The binder covers a surface made mostly of strands and loops, where charged and polar side chains lie among aromatic rings and exposed backbone. This surface belongs to the target, an SH3 domain-containing protein from Betaproteobacteria.

Target sequence: MKKVSILLLAMFFTYPVFAKEFKTGTYFVKETALEERLAPNPKGKVTNRIYRQQKVDVLEVKGNWGRVSKYYDGEVEGEKGQVARWVLIKGLSTTRPSDLAQPTIKSDPRILKDAIPKVGENGLNENDIKILYKGATKFLNSGQCANVEYADKSVSKPNTYFVNCGGPNIFFTPSDL

Starting design, a 64-residue minibinder: MLKSLEEYASAEEFAKDILAVAKDPKATFDEVKYARIVFYELFEEFSPEAQQELKKAFEKRLKQ

The predicted pose of the binder on its target:
């Protein structure tokens, strides 16, 4: 009986492991939202967020983290010494990321240009944009608004949206539609 | 790039920086759009005079 030796040719080549080298410079936020932390590690206190397509400067690199602010007195954040804001660089791109796919919405001249955010702005998804258009249309059709100047999701009220028609915001929930 | 509202001494001081972005010919369209979002998220914090000035500035800029 002949023994057939099978040679595994794929194992003869060593591929050099190229460590990612992140550089300082101008970047754009690639993710829908990216947390800014007071330290260049996952345990750093989150103090802020930046959003898709925002232009940011990376001023310093530590491993996977980029510093995106000047150093400042940490006392305002309840910290000792100097702090800065750090983001994961993998959430950034050197080129402006493309616009996300947008739902097809009928034109309404009573809704001013750019009154309603695009999908991906402020962390909004397609369902959020549809809710905003329904709310805007409701207030236009009811006569509460002559024009819609802006609409967004509330940051302070859960599951709540608002429309601005030149005065104070008009808040609503999806169940109000 | 705009700072957070907490980093300003007053809403009036913040409104000046938002207005500066709206009027800056070097600001990208994305930067101007972001400043407009920030303005409307905090709309009630601004005086009626600041609200009107900022609305006019964004309207003029975004028509280009």
């Amino acid at each position: 009986m002949k023994k057939v030796s099978i040679l595994l040719l794929a194992m003869f080549f060593t591929y050099p492991v190229f460590a990612k080298e992140f550089k300082t410079g101008t970047y754009f936020v690639k993710e829908t939202a990216l947390e800014e932390r007071l330290a260049p590690n996952p345990k750093g206190k989150v103090t802020n967020r930046i959003y898709r397509q925002q232009k940011v400067d990376v001023l310093e690199v530590k491993g996977n983290w980029g510093r995106v602010s000047k150093y400042y007195d940490g006392e305002v954040e309840g910290e000792k010494g100097q702090v800065a804001r750090w983001v994961l660089i993998k959430g950034l791109s050197t080129t402006r990321p493309s616009d996300l796919a947008q739902p097809t919405i009928k034109s309404d001249p009573r809704i001013l240009k750019d009154a309603i955010p695009k999908v991906g702005e402020n962390g909004l998804n397609e369902n959020d944009i549809k809710i905003l258009y329904k709310g805007a249309t409701k207030f236009l059709n009811s006569g509460q608004c002559a024009n819609v100047e802006y609409a967004d999701k509330s940051v302070s009220k859960p599951n709540t949206y608002f429309v601005n028609c030149g005065g104070p915001n008009i808040f609503f929930t999806p169940s109000d539609l | 790039m705009l700072k957070s509202l907490e980093e300003y001494a007053s809403a009036e001081e913040f409104a000046k920086d938002i207005l500066a972005v709206a009027k800056d010919p070097k600001a990208t369209f994305d930067e101007v759009k972001y400043a407009r979002i920030v303005f409307y998220e905090l709309f009630e914090e601004f005086s009626p005079e600041a609200q009107q000035e900022l609305k006019k500035a964004f309207e003029k800029r975004l028509k280009q």

Every structure and every effect described here comes from computational prediction, and none has been measured.

At the start, the binder's second helix supplies most of the interface, reaching from target Q54, K55 and R96 to the target stretch between E149 and N169. The binder's N-terminal loop and third helix add further contacts. Each mutant is made from the best design so far and compared with it.

The first mutant changes R to Y at position 36, in the second helix. The arginine rests against target D114 and hydrogen bonds to the backbone of target D114 and E149. Predicted binding is essentially unchanged, and the starting design stays. The tyrosine lies against target Y150, and the binder sits in a different pose, so this tie says little about what the arginine contributes in the original one.

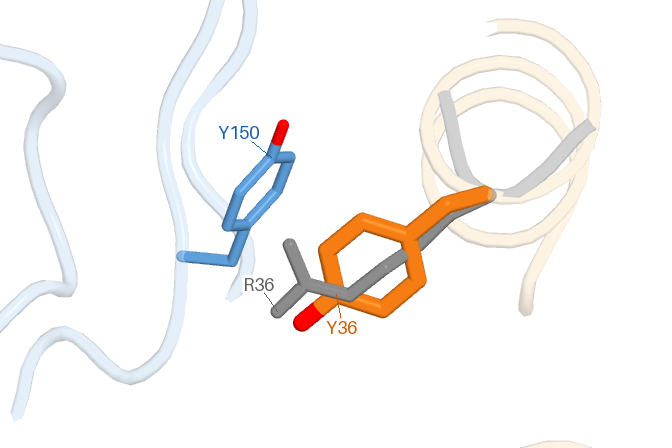
R to Y at position 36 beside target Y150, with the old binder laid onto the new pose, the old side chain in gray, the new one in orange and the target in blue. In every panel, a dashed line is a polar contact in that particular model; the discussion ignores those that don't recur across predictions.

Next comes E to Q at position 44, where the binder's glutamate hydrogen bonds to the backbone of target N169. The mutant ranks about level and is not kept. Glutamine only grazes N169, so losing the charge and this hydrogen bond appears to cost little in the starting design.

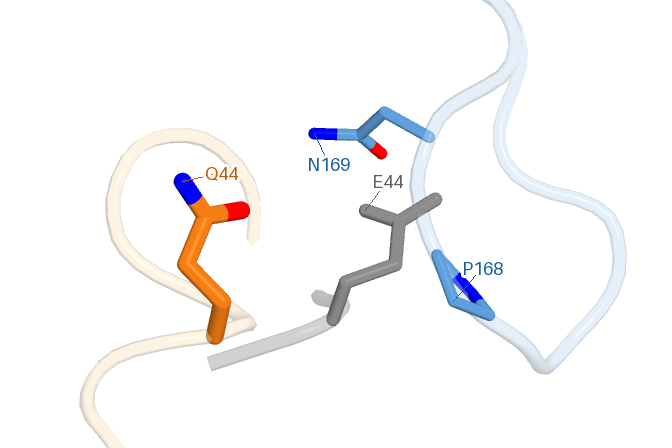
E to Q at position 44, with target P168 and N169.

One residue earlier in the helix, F to T at position 43 removes a ring that lies against target G167. The prediction hardly moves, and phenylalanine stays. The smaller threonine makes only a glancing contact with target N164, which suggests that the ring's packing is not a major support of the interface.

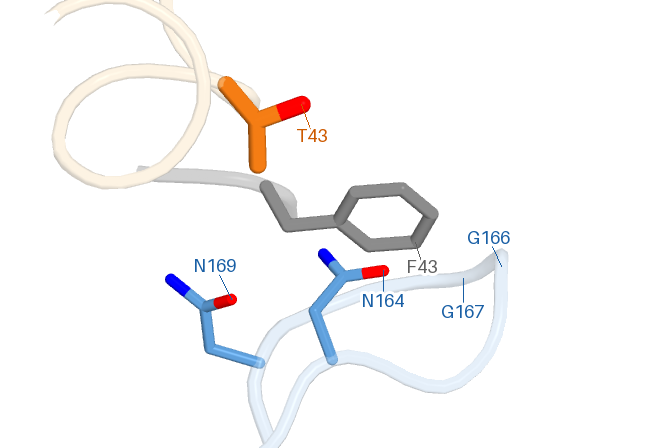
F to T at position 43, with target N164, G166, G167 and N169.

At the binder's N-terminus, M to W at position 1 replaces a side chain touching target V56. Predicted affinity stays about the same, and the replacement is dropped. Tryptophan finds no lasting contact with the target. Elsewhere, binder K33 is no longer near the like charge of target K118, nor binder E41 near that of target D152, but no net benefit follows.

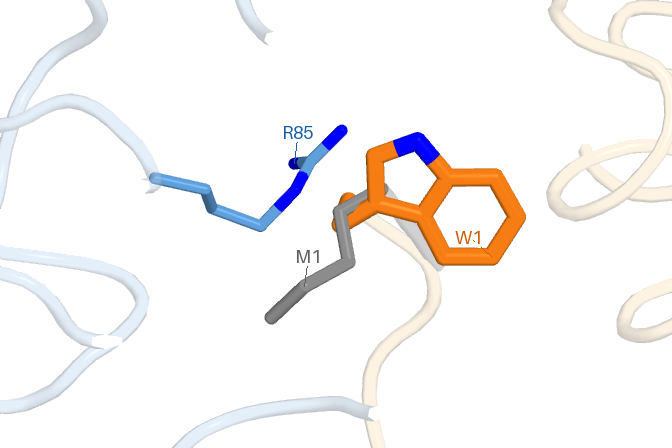
M to W at position 1, with target R85 and the old binder laid onto the new pose.

In the third helix, L to P at position 62 changes a leucine that just brushes target K113 and D114. The mutant comes out even in the prediction, so leucine remains. Proline has no steady target contact. Binder K33 leaves target K118 to lie against target E121 and near target R96, binder E41 moves away from target D152, and binder E6 approaches target E77. Proline usually disrupts a helix, but so near the chain's end there is probably little to disrupt.

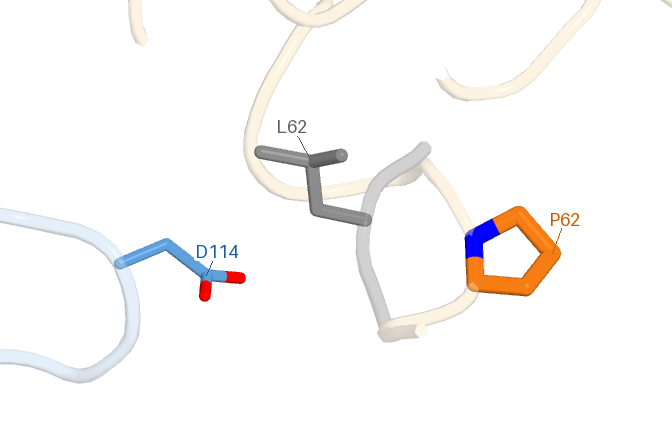
L to P at position 62, with target D114.

Also in the third helix is K to Y at position 55. This binder lysine forms a salt bridge with target E149 and a hydrogen bond to the backbone of target G166. Predicted binding is reduced, and lysine is retained. The mutant cannot be placed reliably on the target, so its contacts are unknown. A likely explanation is that a neutral, rigid ring cannot stand in for a flexible, positive side chain that reaches both a carboxylate and the backbone.

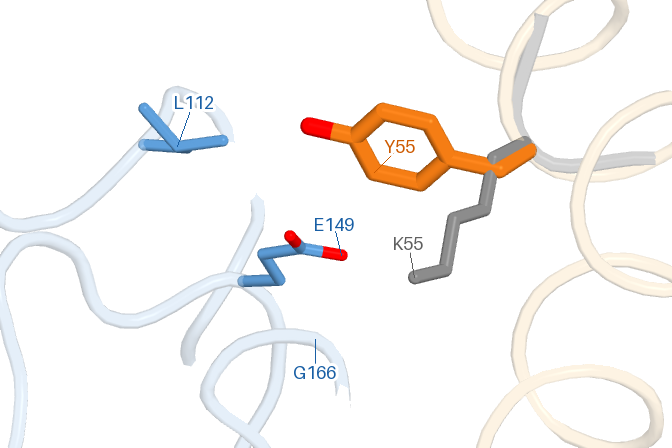
K to Y at position 55, laid onto the earlier design's pose, with target L112, E149 and G166.

Back in the second helix, Y to N at position 40 replaces a tyrosine that hydrogen bonds to target E149 and nestles against target E149, Y150 and N164. This mutant ranks lower and is set aside. The prediction settles on no dependable arrangement of the complex. Asparagine can form hydrogen bonds, but it probably lacks the reach and broad surface needed to fill this site.

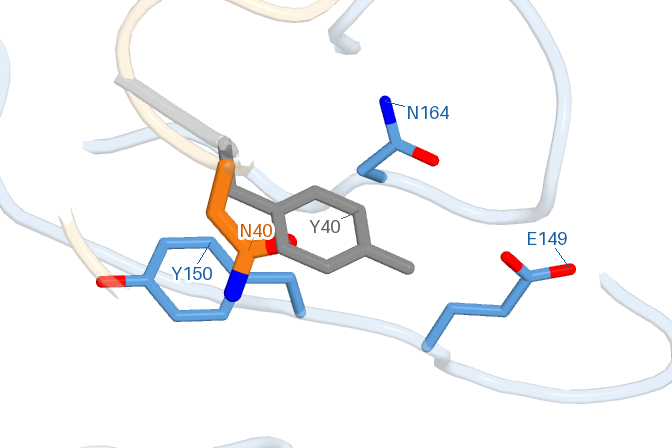
Y to N at position 40, laid onto the earlier design's pose, with target E149, Y150 and N164.

Another mutant changes the same tyrosine, with its contacts to target E149, Y150 and N164, by the replacement Y to D at position 40. Predicted affinity decreases, so tyrosine stays. Again there is no trustworthy pose to inspect. Aspartate might be repelled by target E149, but since neutral asparagine also falls behind, loss of the large aromatic side chain is the simpler explanation for both.

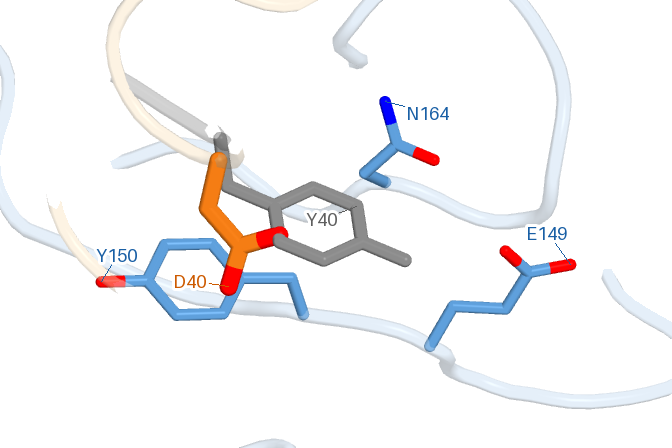
Y to D at position 40, laid onto the earlier design's pose, with target E149, Y150 and N164.

A helical turn away, I to F at position 37 changes a residue that sits against target N122 and Y150. Predicted binding is greatly improved, and this mutant becomes the best design so far. Phenylalanine keeps the contact with N122 and lies against target D152 in place of Y150. Binder R36 now leans on target Y150, and the backbone of binder Y40 hydrogen bonds to target N169. The like-charge pairing of binder E41 with target D152 disappears, while one appears between binder E6 and target E77. The larger, flat side chain may fill the space better and seat the whole helix more favorably.

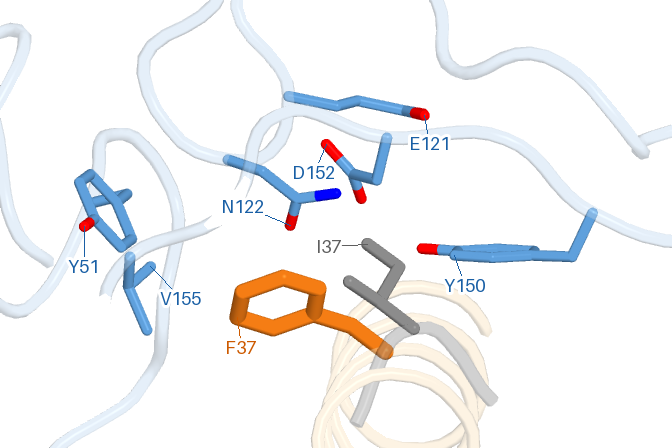
I to F at position 37, with target residues including N122, Y150, D152 and V155.

With F37 carried forward in the binder, R to K at position 61 alters a third-helix residue that has no stable contact with the target. The ranking is about the same, and arginine is kept. Lysine does not engage the target either, as might be expected for a swap that preserves charge outside the interface.

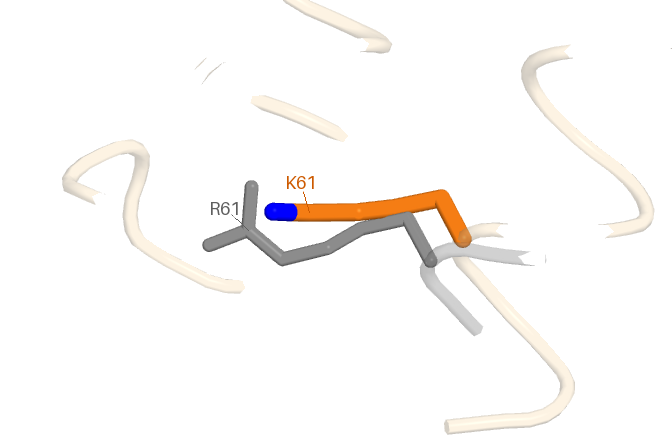
R to K at position 61, with no target residue close enough to be drawn.

The next replacement is E to D at position 44. In the current design, the glutamate touches target P168 and N169 and hydrogen bonds to the N169 backbone. The mutant comes out ahead in the prediction and is now the best design so far. Aspartate preserves the hydrogen bond and the contact with P168 but no longer packs against N169. Farther off, binder D30 stops packing against target R96, though their salt bridge remains. A shorter acid may make the same backbone bond with less flexibility to lose. That fits the lack of gain from the longer, neutral glutamine, although that comparison comes from the starting design.

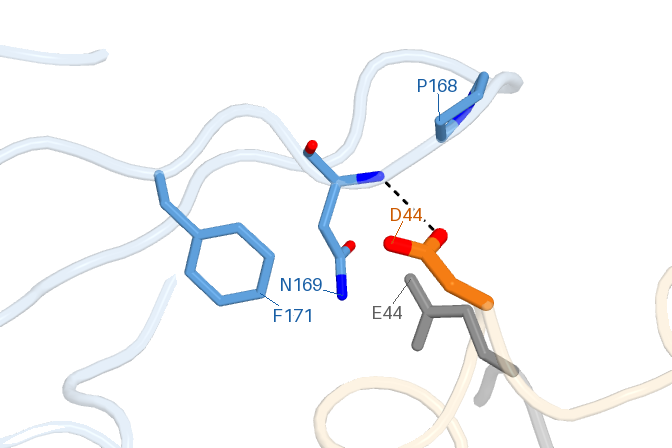
E to D at position 44, with target P168, N169 and F171.

On the binder carrying F37 and D44, K to H at position 33 changes a second-helix lysine that now lies along target E121 and forms a salt bridge with it. Predicted affinity decreases sharply, and lysine stays. Histidine scarcely reaches E121. It is shorter and mostly uncharged at neutral pH, so the loss of the ion pair and its accompanying packing is the likely cause.

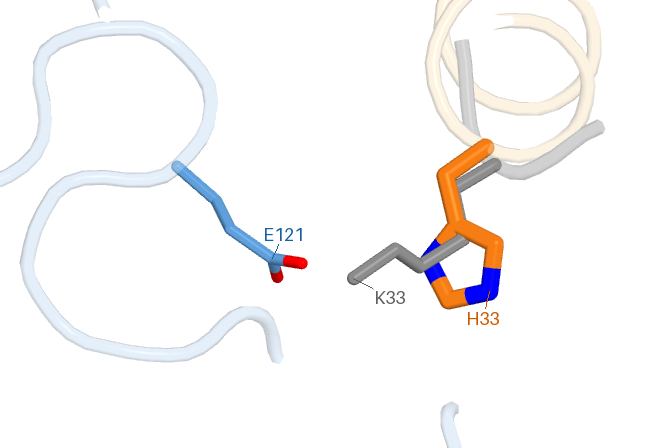
K to H at position 33, with target E121.

The mutant with L to F at position 42 alters a second-helix residue that makes no consistent target contact. It ranks alongside the best design so far and is not carried forward. Phenylalanine also finds no partner on the target, suggesting that an extra ring on this helix offers little unless it meets the target surface.

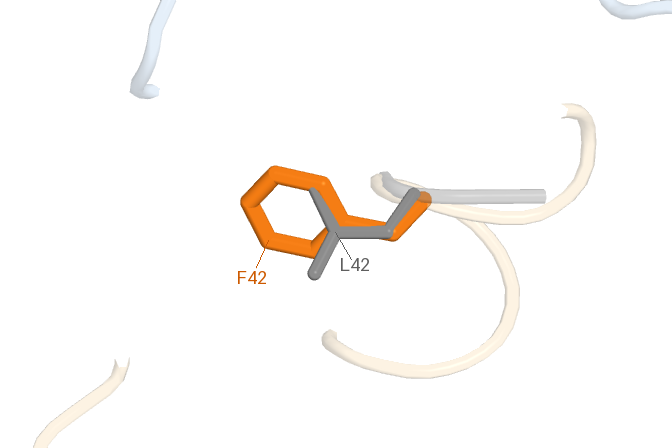
L to F at position 42, with no target residue near enough to be shown.

In the first helix, K to Q at position 23 removes a charge with no regular partner on the target. Predicted binding is effectively unchanged, and lysine remains. Glutamine likewise makes no lasting contact, so this charge seems to matter little to the interface.

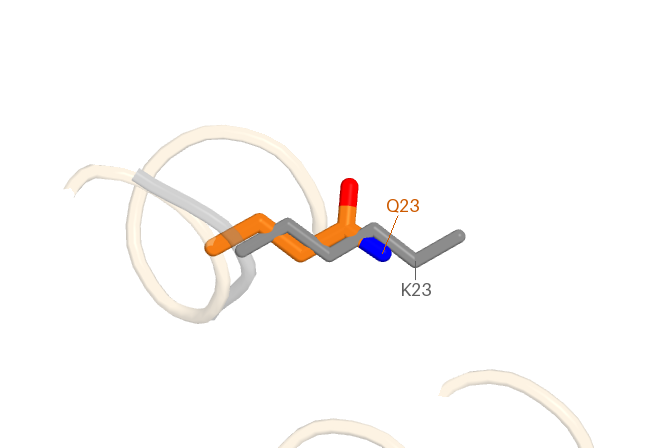
K to Q at position 23, with no target residue within drawing distance.

Near the start of the second helix, D to S at position 30 replaces the aspartate that forms a salt bridge with target R96. The mutant comes out behind in the prediction, and aspartate is kept. Serine instead touches target Q53 and hydrogen bonds to it. Binder E31 gains packing against target K55, binder Y34 gains it against target Y51, and binder E41 exchanges packing against target V155 for target F162. These new contacts apparently do not make up for the lost salt bridge.

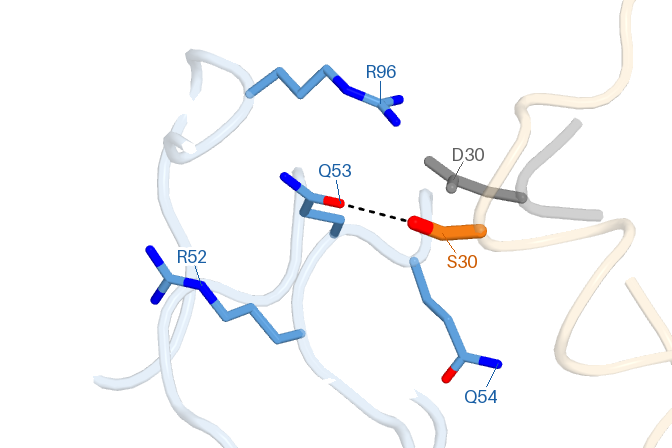
D to S at position 30, with target R52, Q53, Q54 and R96.

The best design overall carries I to F at position 37 and E to D at position 44, and it ranks far higher than the start, with a confidently predicted interface.

Final sequence: MLKSLEEYASAEEFAKDILAVAKDPKATFDEVKYARFVFYELFDEFSPEAQQELKKAFEKRLKQ

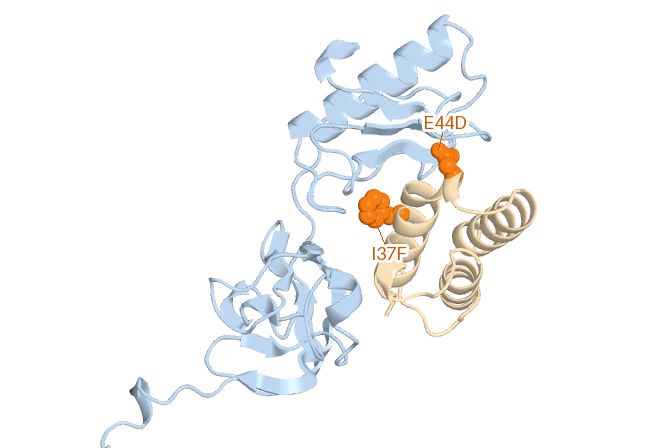
The whole final complex, with the target in pale blue, the binder in pale orange and the side chains that differ from the start as orange spheres.

Against this target, the predictions favor a helix with aromatic side chains at the center of its binding face and matched charges around them. Binder position 37 does much better with phenylalanine than isoleucine, finally lying against target N122, D152 and V155. Position 40 favors tyrosine, which in the final model meets target Y150, F162 and N164. Around these, the predictions favor an acid at binder position 30 for target R96, lysine at 33 for target E121, lysine at 55 for target E149 and G166, and the short acid aspartate at 44 for the backbone of target N169. Binder E41 also hydrogen bonds to the target loop from S154 to S156, though no mutant tests its importance.

The replacements tried at binder positions 1, 23, 36, 42, 43, 61 and 62 make little predicted difference. The changes the predictions warn against are shrinking the tyrosine at 40 to a small polar residue and giving up the salt bridges at 30, 55 and especially 33.